# Mutating a nanobody against a RelE/ParE family toxin

Target, a bacterial type II toxin-antitoxin system RelE/ParE family toxin: MSKITKKPKEYVAFNGSKFVIEWYFDCKGHSSSLGYFESLSEDEQIKALGLFELMGKIGSIRNKTKFNYEEDKIYAFKPQPHRFLCFFFSGGKIIITNAFHKKTNKLPKGEKEKALKCKDDYELRILRGDYYE

Starting binder, a 119-residue nanobody: QVQLQESGGGLVQAGGSLRLSCAASGITFRLAFNAWYRQTPGKQRERIAIILTDGTTYYVDSVKGRFTISRDDAKNTMYLQMNSLIPEDTAVYYCNLIDFDIRAITQFWGRGTQVTVSS

Modelled complex:
């Protein structure tokens, strides 16, 4: 019997009944959003995890200062002053793509482009059956 | 009235194992985030492990693969299994509960339990 070696179970940021919140990993096994999260202070991490729990359990966060639509089907969790960009995917998933320190009210073009690239890669690898394997 | 009480600390040789327990009264671990912190003399208390309400866990790199946080919801008790202990793990270990009531973040702390790892 061969033991299937899977990527670390670190995909799951929070497993909620309404949504499963996940960290995105590239084909090399790196997650810039998880890395960003790991660099935060303990209090900042608690704020982020609280938003993931709220979204995962309740399925909505009405306070736009905590969670909001950005553009091009990209959303943001907003544990101030940080933003974690994400997108919704079928099967009740929210995939966190990248994160950054907010400096203005505008979504920086570079961060949006990173999020869209992650989204495209995720969807392609899901279609191919290559993402979770 | 919320109370958290650690137990299971003590003296252990390097390479050994210990299991810490934290019993709670006046609050339920299942409905909150639960964490273990540790503090060495002259340093700030640091969070080393956290378990979320869904059971998802996070660890600091220095303990990842060696320590396991868990929770027994029926006993309202949180655990820290510590394996492959090294002298650098010597610290006071604190049980912590993080409650998100009415969008406020409230933390509760145990009194701490000493873990001493001898070479």

The site centers on a helical stretch of the target from E42 to K57, flanked by F37 and the strand residues A13, F14, N15 and W23. Numbering is sequential along each chain and follows no antibody scheme. Nothing here comes from experiment; every structure and outcome is computed.

Each design is built on and compared with the baseline, meaning the best design so far. Mutated positions always belong to the binder.

## Q107H

Q107, in CDR3, only grazes target D43 and I46. With histidine, the nanobody is expected to be a stronger binder, and this becomes the baseline. H107 keeps just a light touch on D43. Histidine can donate a hydrogen bond to a carboxylate, but the contacts at this stage don't explain the gain.

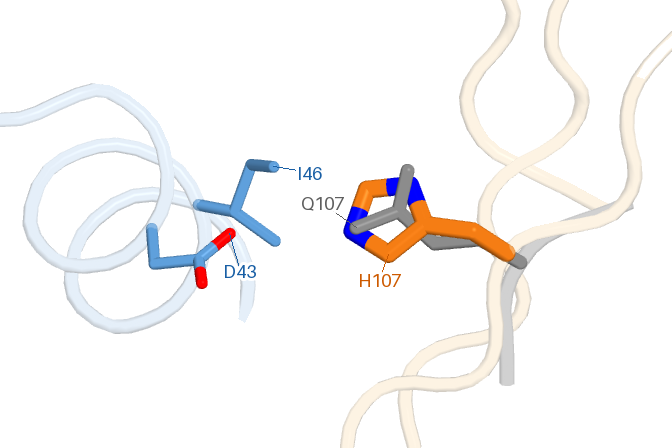
Q107H beside target D43 and I46, with the old side chain gray, the new one orange and target residues blue. Only one of the repeated predictions is pictured each time, with dashes for its possible hydrogen bonds; the text goes by what most predictions agree on, which may be fewer bonds.

## L52P

L52, in CDR2, rests against target F14 and L49. The proline design is expected to be a much weaker binder. P52 still reaches both residues, but binder Y58 loses its hydrogen bond to target W23. Proline restricts the backbone and has no amide hydrogen, so it probably distorts the loop.

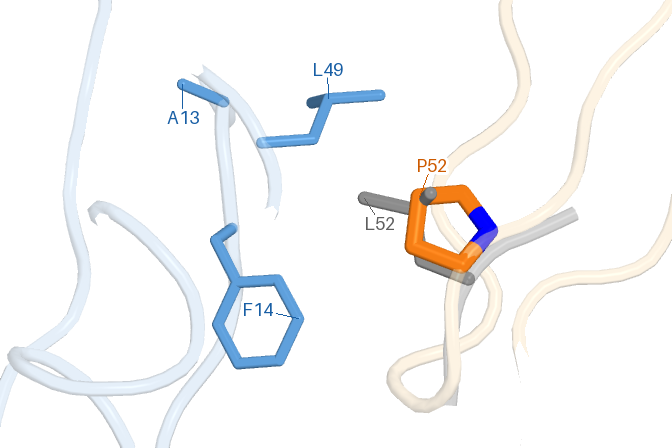
L52P with target A13, F14 and L49.

## Y58L + F100N

Y58, in CDR2, lies against target A13, W23, F37 and L49, hydrogen bonding to W23 and the A13 backbone. F100, in CDR3, sits on target K47 and G50. A weaker binder is expected from this pair.

L58 retains only F37 and L49, while N100 shifts to target I46 and bonds to its backbone. A new salt bridge joins binder K64 and target E10, but apparently cannot make up for losing two aromatic rings and the tyrosine's hydrogen bonds.

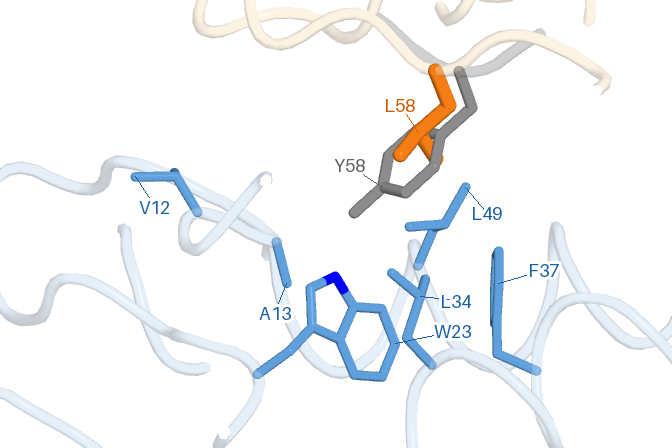
Y58L with target V12, A13, W23, L34, F37 and L49.

## D99L + I102E

Both positions are in CDR3. D99 has no lasting target contact, and I102 leans on target K66. This design is expected to be a stronger binder, so both mutations join the baseline.

L99 makes no lasting contact either, and E102 only brushes K66. A negative charge near that lysine may help, as might a change in loop shape, but no salt bridge appears and neither mutation can be credited alone.

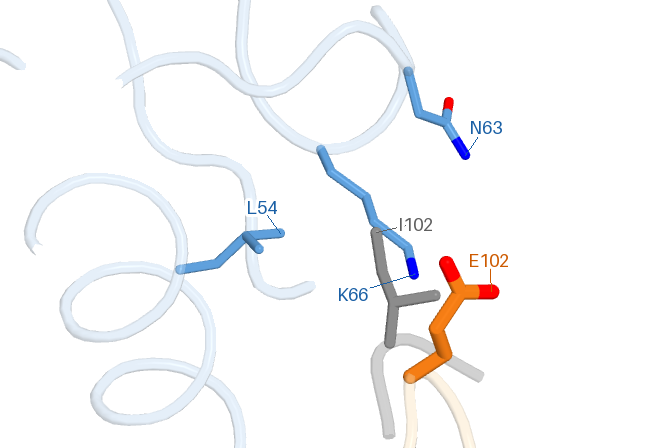
I102E with target L54, N63 and K66.

## L52F + Y58N

L52 covers target F14 and L49, while Y58 spans A13, W23, F37 and L49 with its two hydrogen bonds. Changing both is expected to give a much weaker binder. The nanobody no longer has a reliable placement, so new contacts cannot be read. Phenylalanine may crowd one spot while the short, polar asparagine leaves the other unfilled.

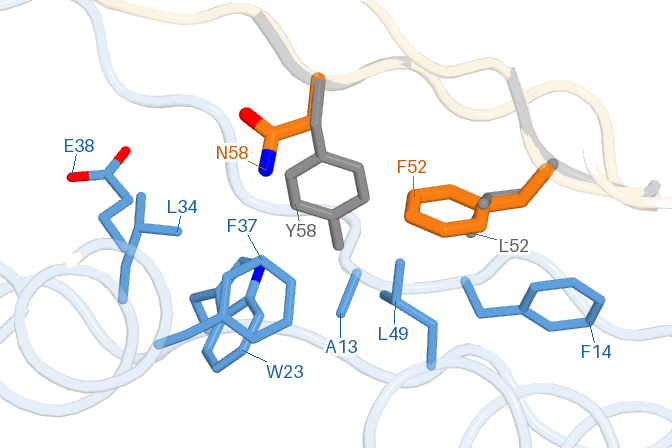
Y58N and L52F laid onto the earlier design's pose, with target A13, F14, W23, L34, F37, E38 and L49.

## Y58I + I98M

Y58 bonds to target A13 and W23 and covers F37 and L49; I98, in CDR3, contacts target I46. The result is expected to be a far weaker binder.

M98 still meets I46, but I58 hardly reaches even L49, and binder T53 loses its bond to target K57. Position 58 is the likelier cause, since isoleucine has neither the reach nor the hydroxyl of tyrosine.

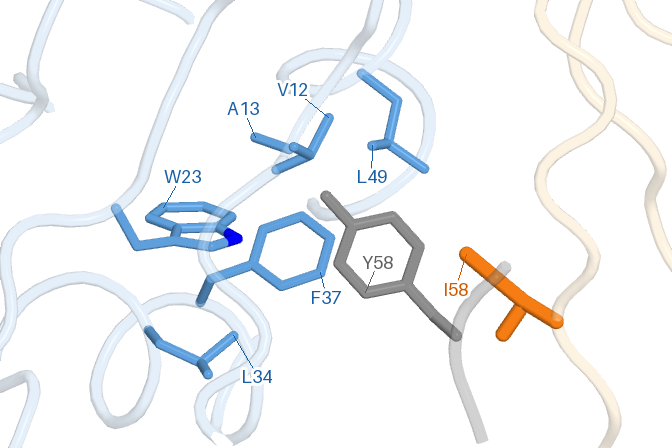
Y58I with target V12, A13, W23, L34, F37 and L49.

## T53I + I105V

T53, in CDR2, hydrogen bonds to target E53 and K57. In the baseline, CDR3's I105 nestles against target D43, I46 and K47. Together these mutations are expected to make a much weaker binder.

I53 touches target E53 but makes neither bond, and V105 keeps only I46. A hydroxyl can both donate to glutamate and accept from lysine, so its removal is probably costly, though the shorter valine may contribute.

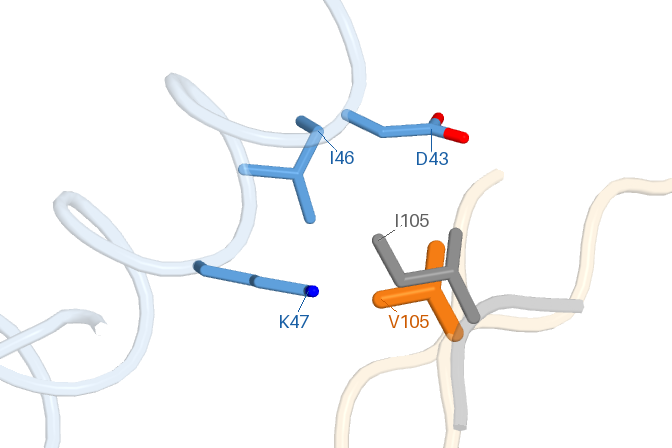
I105V with target D43, I46 and K47.

## T53E + Y58V

T53 bonds to target E53 and K57, and Y58 to target A13 and W23. The expectation here is a much weaker binder, with no trustworthy pose to inspect. Plausibly, the new glutamate is repelled by the target's E53, while valine is too small to cover the tyrosine's patch.

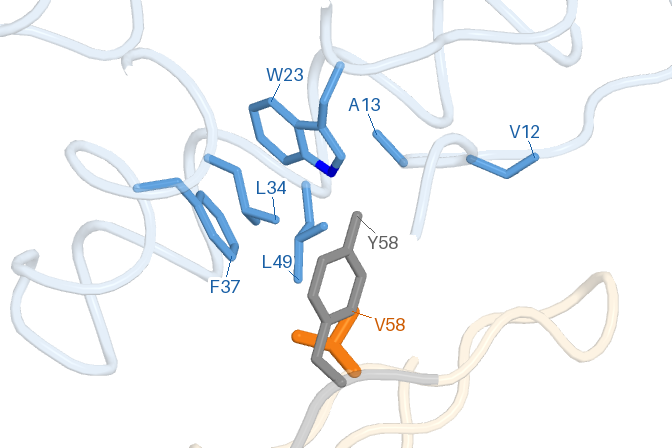
Y58V with target V12, A13, W23, L34, F37 and L49.

## L52V + T53W

These CDR2 neighbors contact target F14 and L49 (through L52) and target E53 and K57 (through T53). This design is expected to be a far weaker binder. Its position on the target is uncertain, so any reason is a guess: valine may leave a gap, and tryptophan puts a bulky ring where a small hydroxyl fitted.

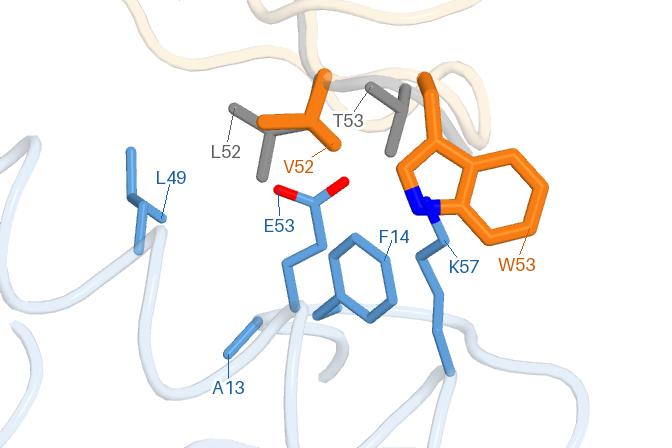
T53W and L52V with target A13, F14, L49, E53 and K57.

## D54G + I105L

D54, in CDR2, lies along target F14 and N15 and bonds to the N15 backbone. I105 touches target D43, I46 and K47. The pair is expected to yield a weaker binder.

G54 loses the bond and only skims F14 and N15, while L105 holds I46 alone. Leucine is as large as isoleucine but branches differently, so shape may matter at 105. Glycine could also loosen CDR2.

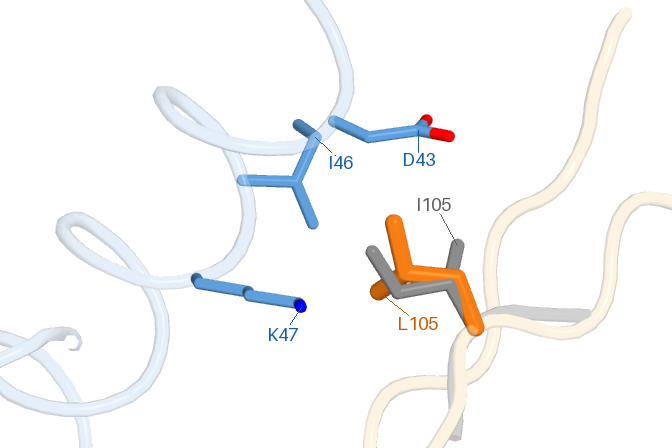
I105L with target D43, I46 and K47.

## Y58W + E102F

Y58 fits against target A13, W23, F37 and L49, whereas E102 has only a glancing contact with target K66. With both replaced, the nanobody is expected to be a much weaker binder.

F102 gains contact with target L54 and a backbone hydrogen bond to K66. W58, however, loses both of the tyrosine's bonds and merely brushes target F37, E38 and Q45. The larger ring probably cannot settle into the same space.

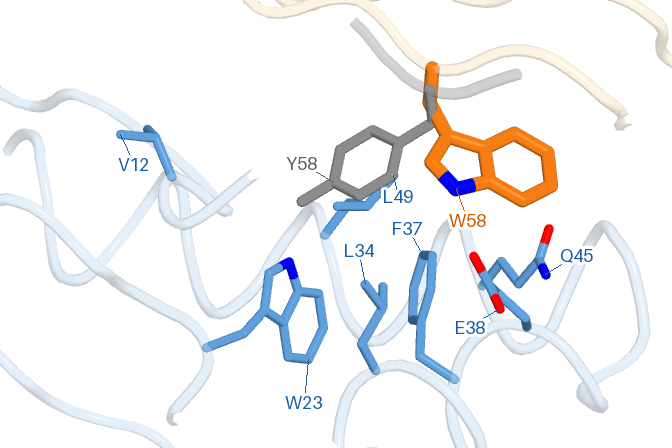
Y58W with target V12, W23, L34, F37, E38, Q45 and L49.

## F100W + A104S

In the baseline, F100 lies on target I46, K47 and G50, while A104, also in CDR3, has no persistent contact. A stronger binder is expected, and both mutations are carried forward.

W100 keeps I46 and G50, gives up K47, and extends to target L51 and L54. Glycine has no side chain, so G50 likely leaves room for a broad ring to lie against the helix and reach those leucines. S104 still has no persistent contact, which points to tryptophan without proving it responsible.

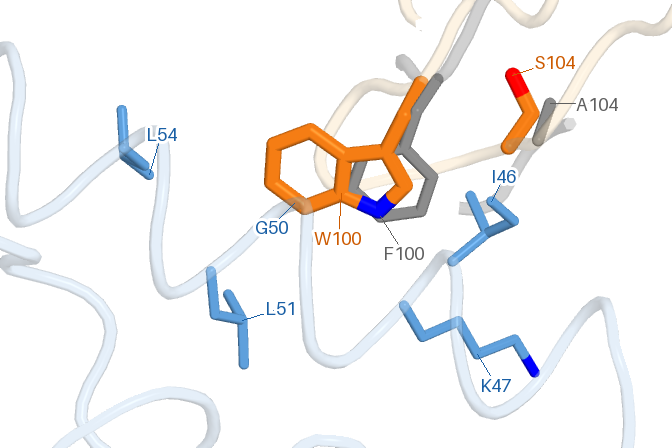
F100W and A104S with target I46, K47, G50, L51 and L54.

## F33W + Y58F

F33, in CDR1, covers target I46, L49, G50 and E53. Y58 contacts the target's A13 and W23 patch through both ring and hydroxyl. This combination is expected to be a much weaker binder.

W33 keeps its neighbors and adds a hydrogen bond to target E53. F58 keeps the ring contacts but loses both bonds. Elsewhere, binder Y37 lets go of target E42, and binder I98 of target I46. The missing hydroxyl, a shift forced by the larger W33, or both could be the cause.

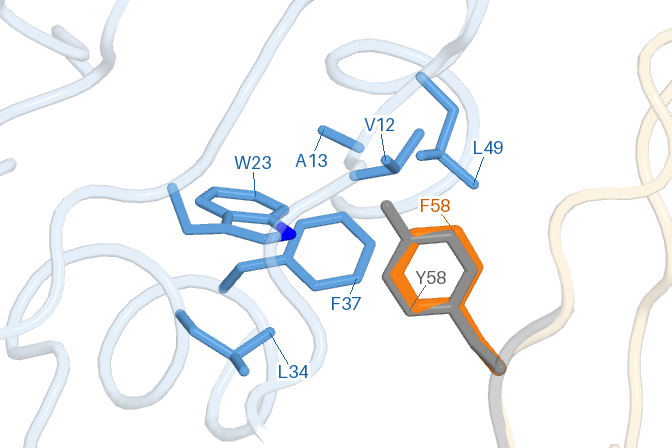
Y58F with target V12, A13, W23, L34, F37 and L49.

## F33L + T56K

F33 sits over target I46, L49, G50 and E53, while T56, in CDR2, lightly touches target V12 through N15. These mutations are expected to leave a far weaker binder.

K56 contacts target V12 and bonds to its backbone, and binder I50 picks up target L49. But L33 only grazes I46 and E53. Losing a flat ring over the helix probably outweighs those additions.

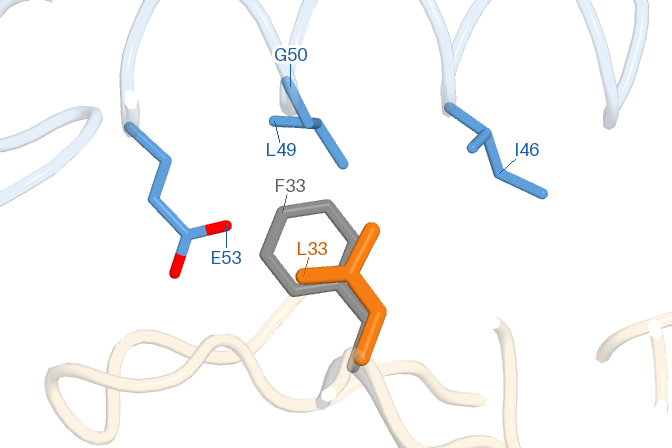
F33L with target I46, L49, G50 and E53.

## T53Y

T53 bridges target E53 and K57 by hydrogen bonds. Tyrosine here is expected to make a weaker binder. Y53 lies against target F14 and K57 and has a backbone hydrogen bond to E53, but the bond to K57 is gone, and binder W100 loses target L54. The hydroxyl is probably too far out to do threonine's job, with the ring's contacts offering partial compensation.

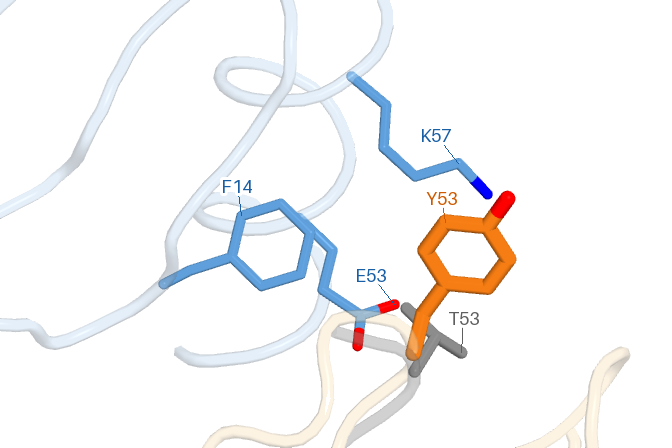
T53Y with target F14, E53 and K57.

## T53A + I105F

T53 bonds to target E53 and K57, and I105 fits against target D43, I46 and K47. This design is expected to be a much weaker binder.

A53 makes neither bond, and F105 keeps I46 and K47 but loses D43. Two other contacts present in the baseline also vanish: binder E102 on target L54, and the hydrogen bond from binder H107 to target D43. The lost hydroxyl and a CDR3 displaced by the ring may both contribute.

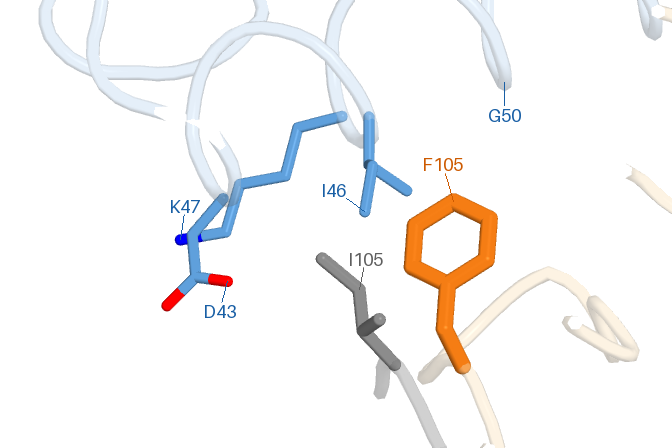
I105F with target D43, I46, K47 and G50.

## The resulting nanobody

The best design carries D99L + F100W + I102E + A104S + Q107H, all in CDR3. It is expected to be a much stronger binder than the start, and its interface is predicted with confidence.

Final sequence: QVQLQESGGGLVQAGGSLRLSCAASGITFRLAFNAWYRQTPGKQRERIAIILTDGTTYYVDSVKGRFTISRDDAKNTMYLQMNSLIPEDTAVYYCNLILWDERSITHFWGRGTQVTVSS

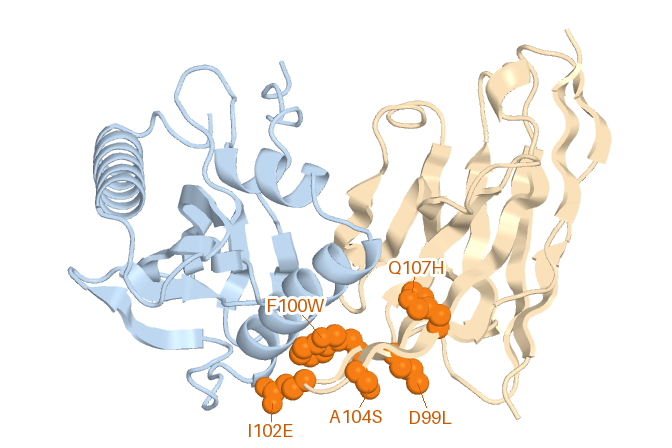
The final complex, with the target pale blue, the binder pale orange and side chains that differ from the start as orange spheres.

## What this target wants

The predictions favor keeping CDR2 intact: tyrosine at 58 to cover target F37 and L49 while bonding to A13 and W23, leucine at 52 against target F14 and L49, a short hydroxyl side chain at 53 for target E53 and K57, and aspartate at 54 beside target N15. Every design altering these is predicted weaker, although only L52P and T53Y are tested alone.

Along the helix, they favor phenylalanine at 33 and tryptophan at 100 around target G50, with isoleucines at 98 and 105 on target I46. Polar contacts complete the modelled interface: binder H107 with target D43, framework Y37 and R47 with target E42, and framework K64 with target E38. None of those framework residues is varied here.

The predictions argue against proline at 52, removing or extending the hydroxyl at 53, and resizing the rings at 33 and 58. They also caution against trading established contacts for a new hydrogen bond at the edge. The modelled gains come from CDR3, at position 100 and at positions that start with few target contacts or none.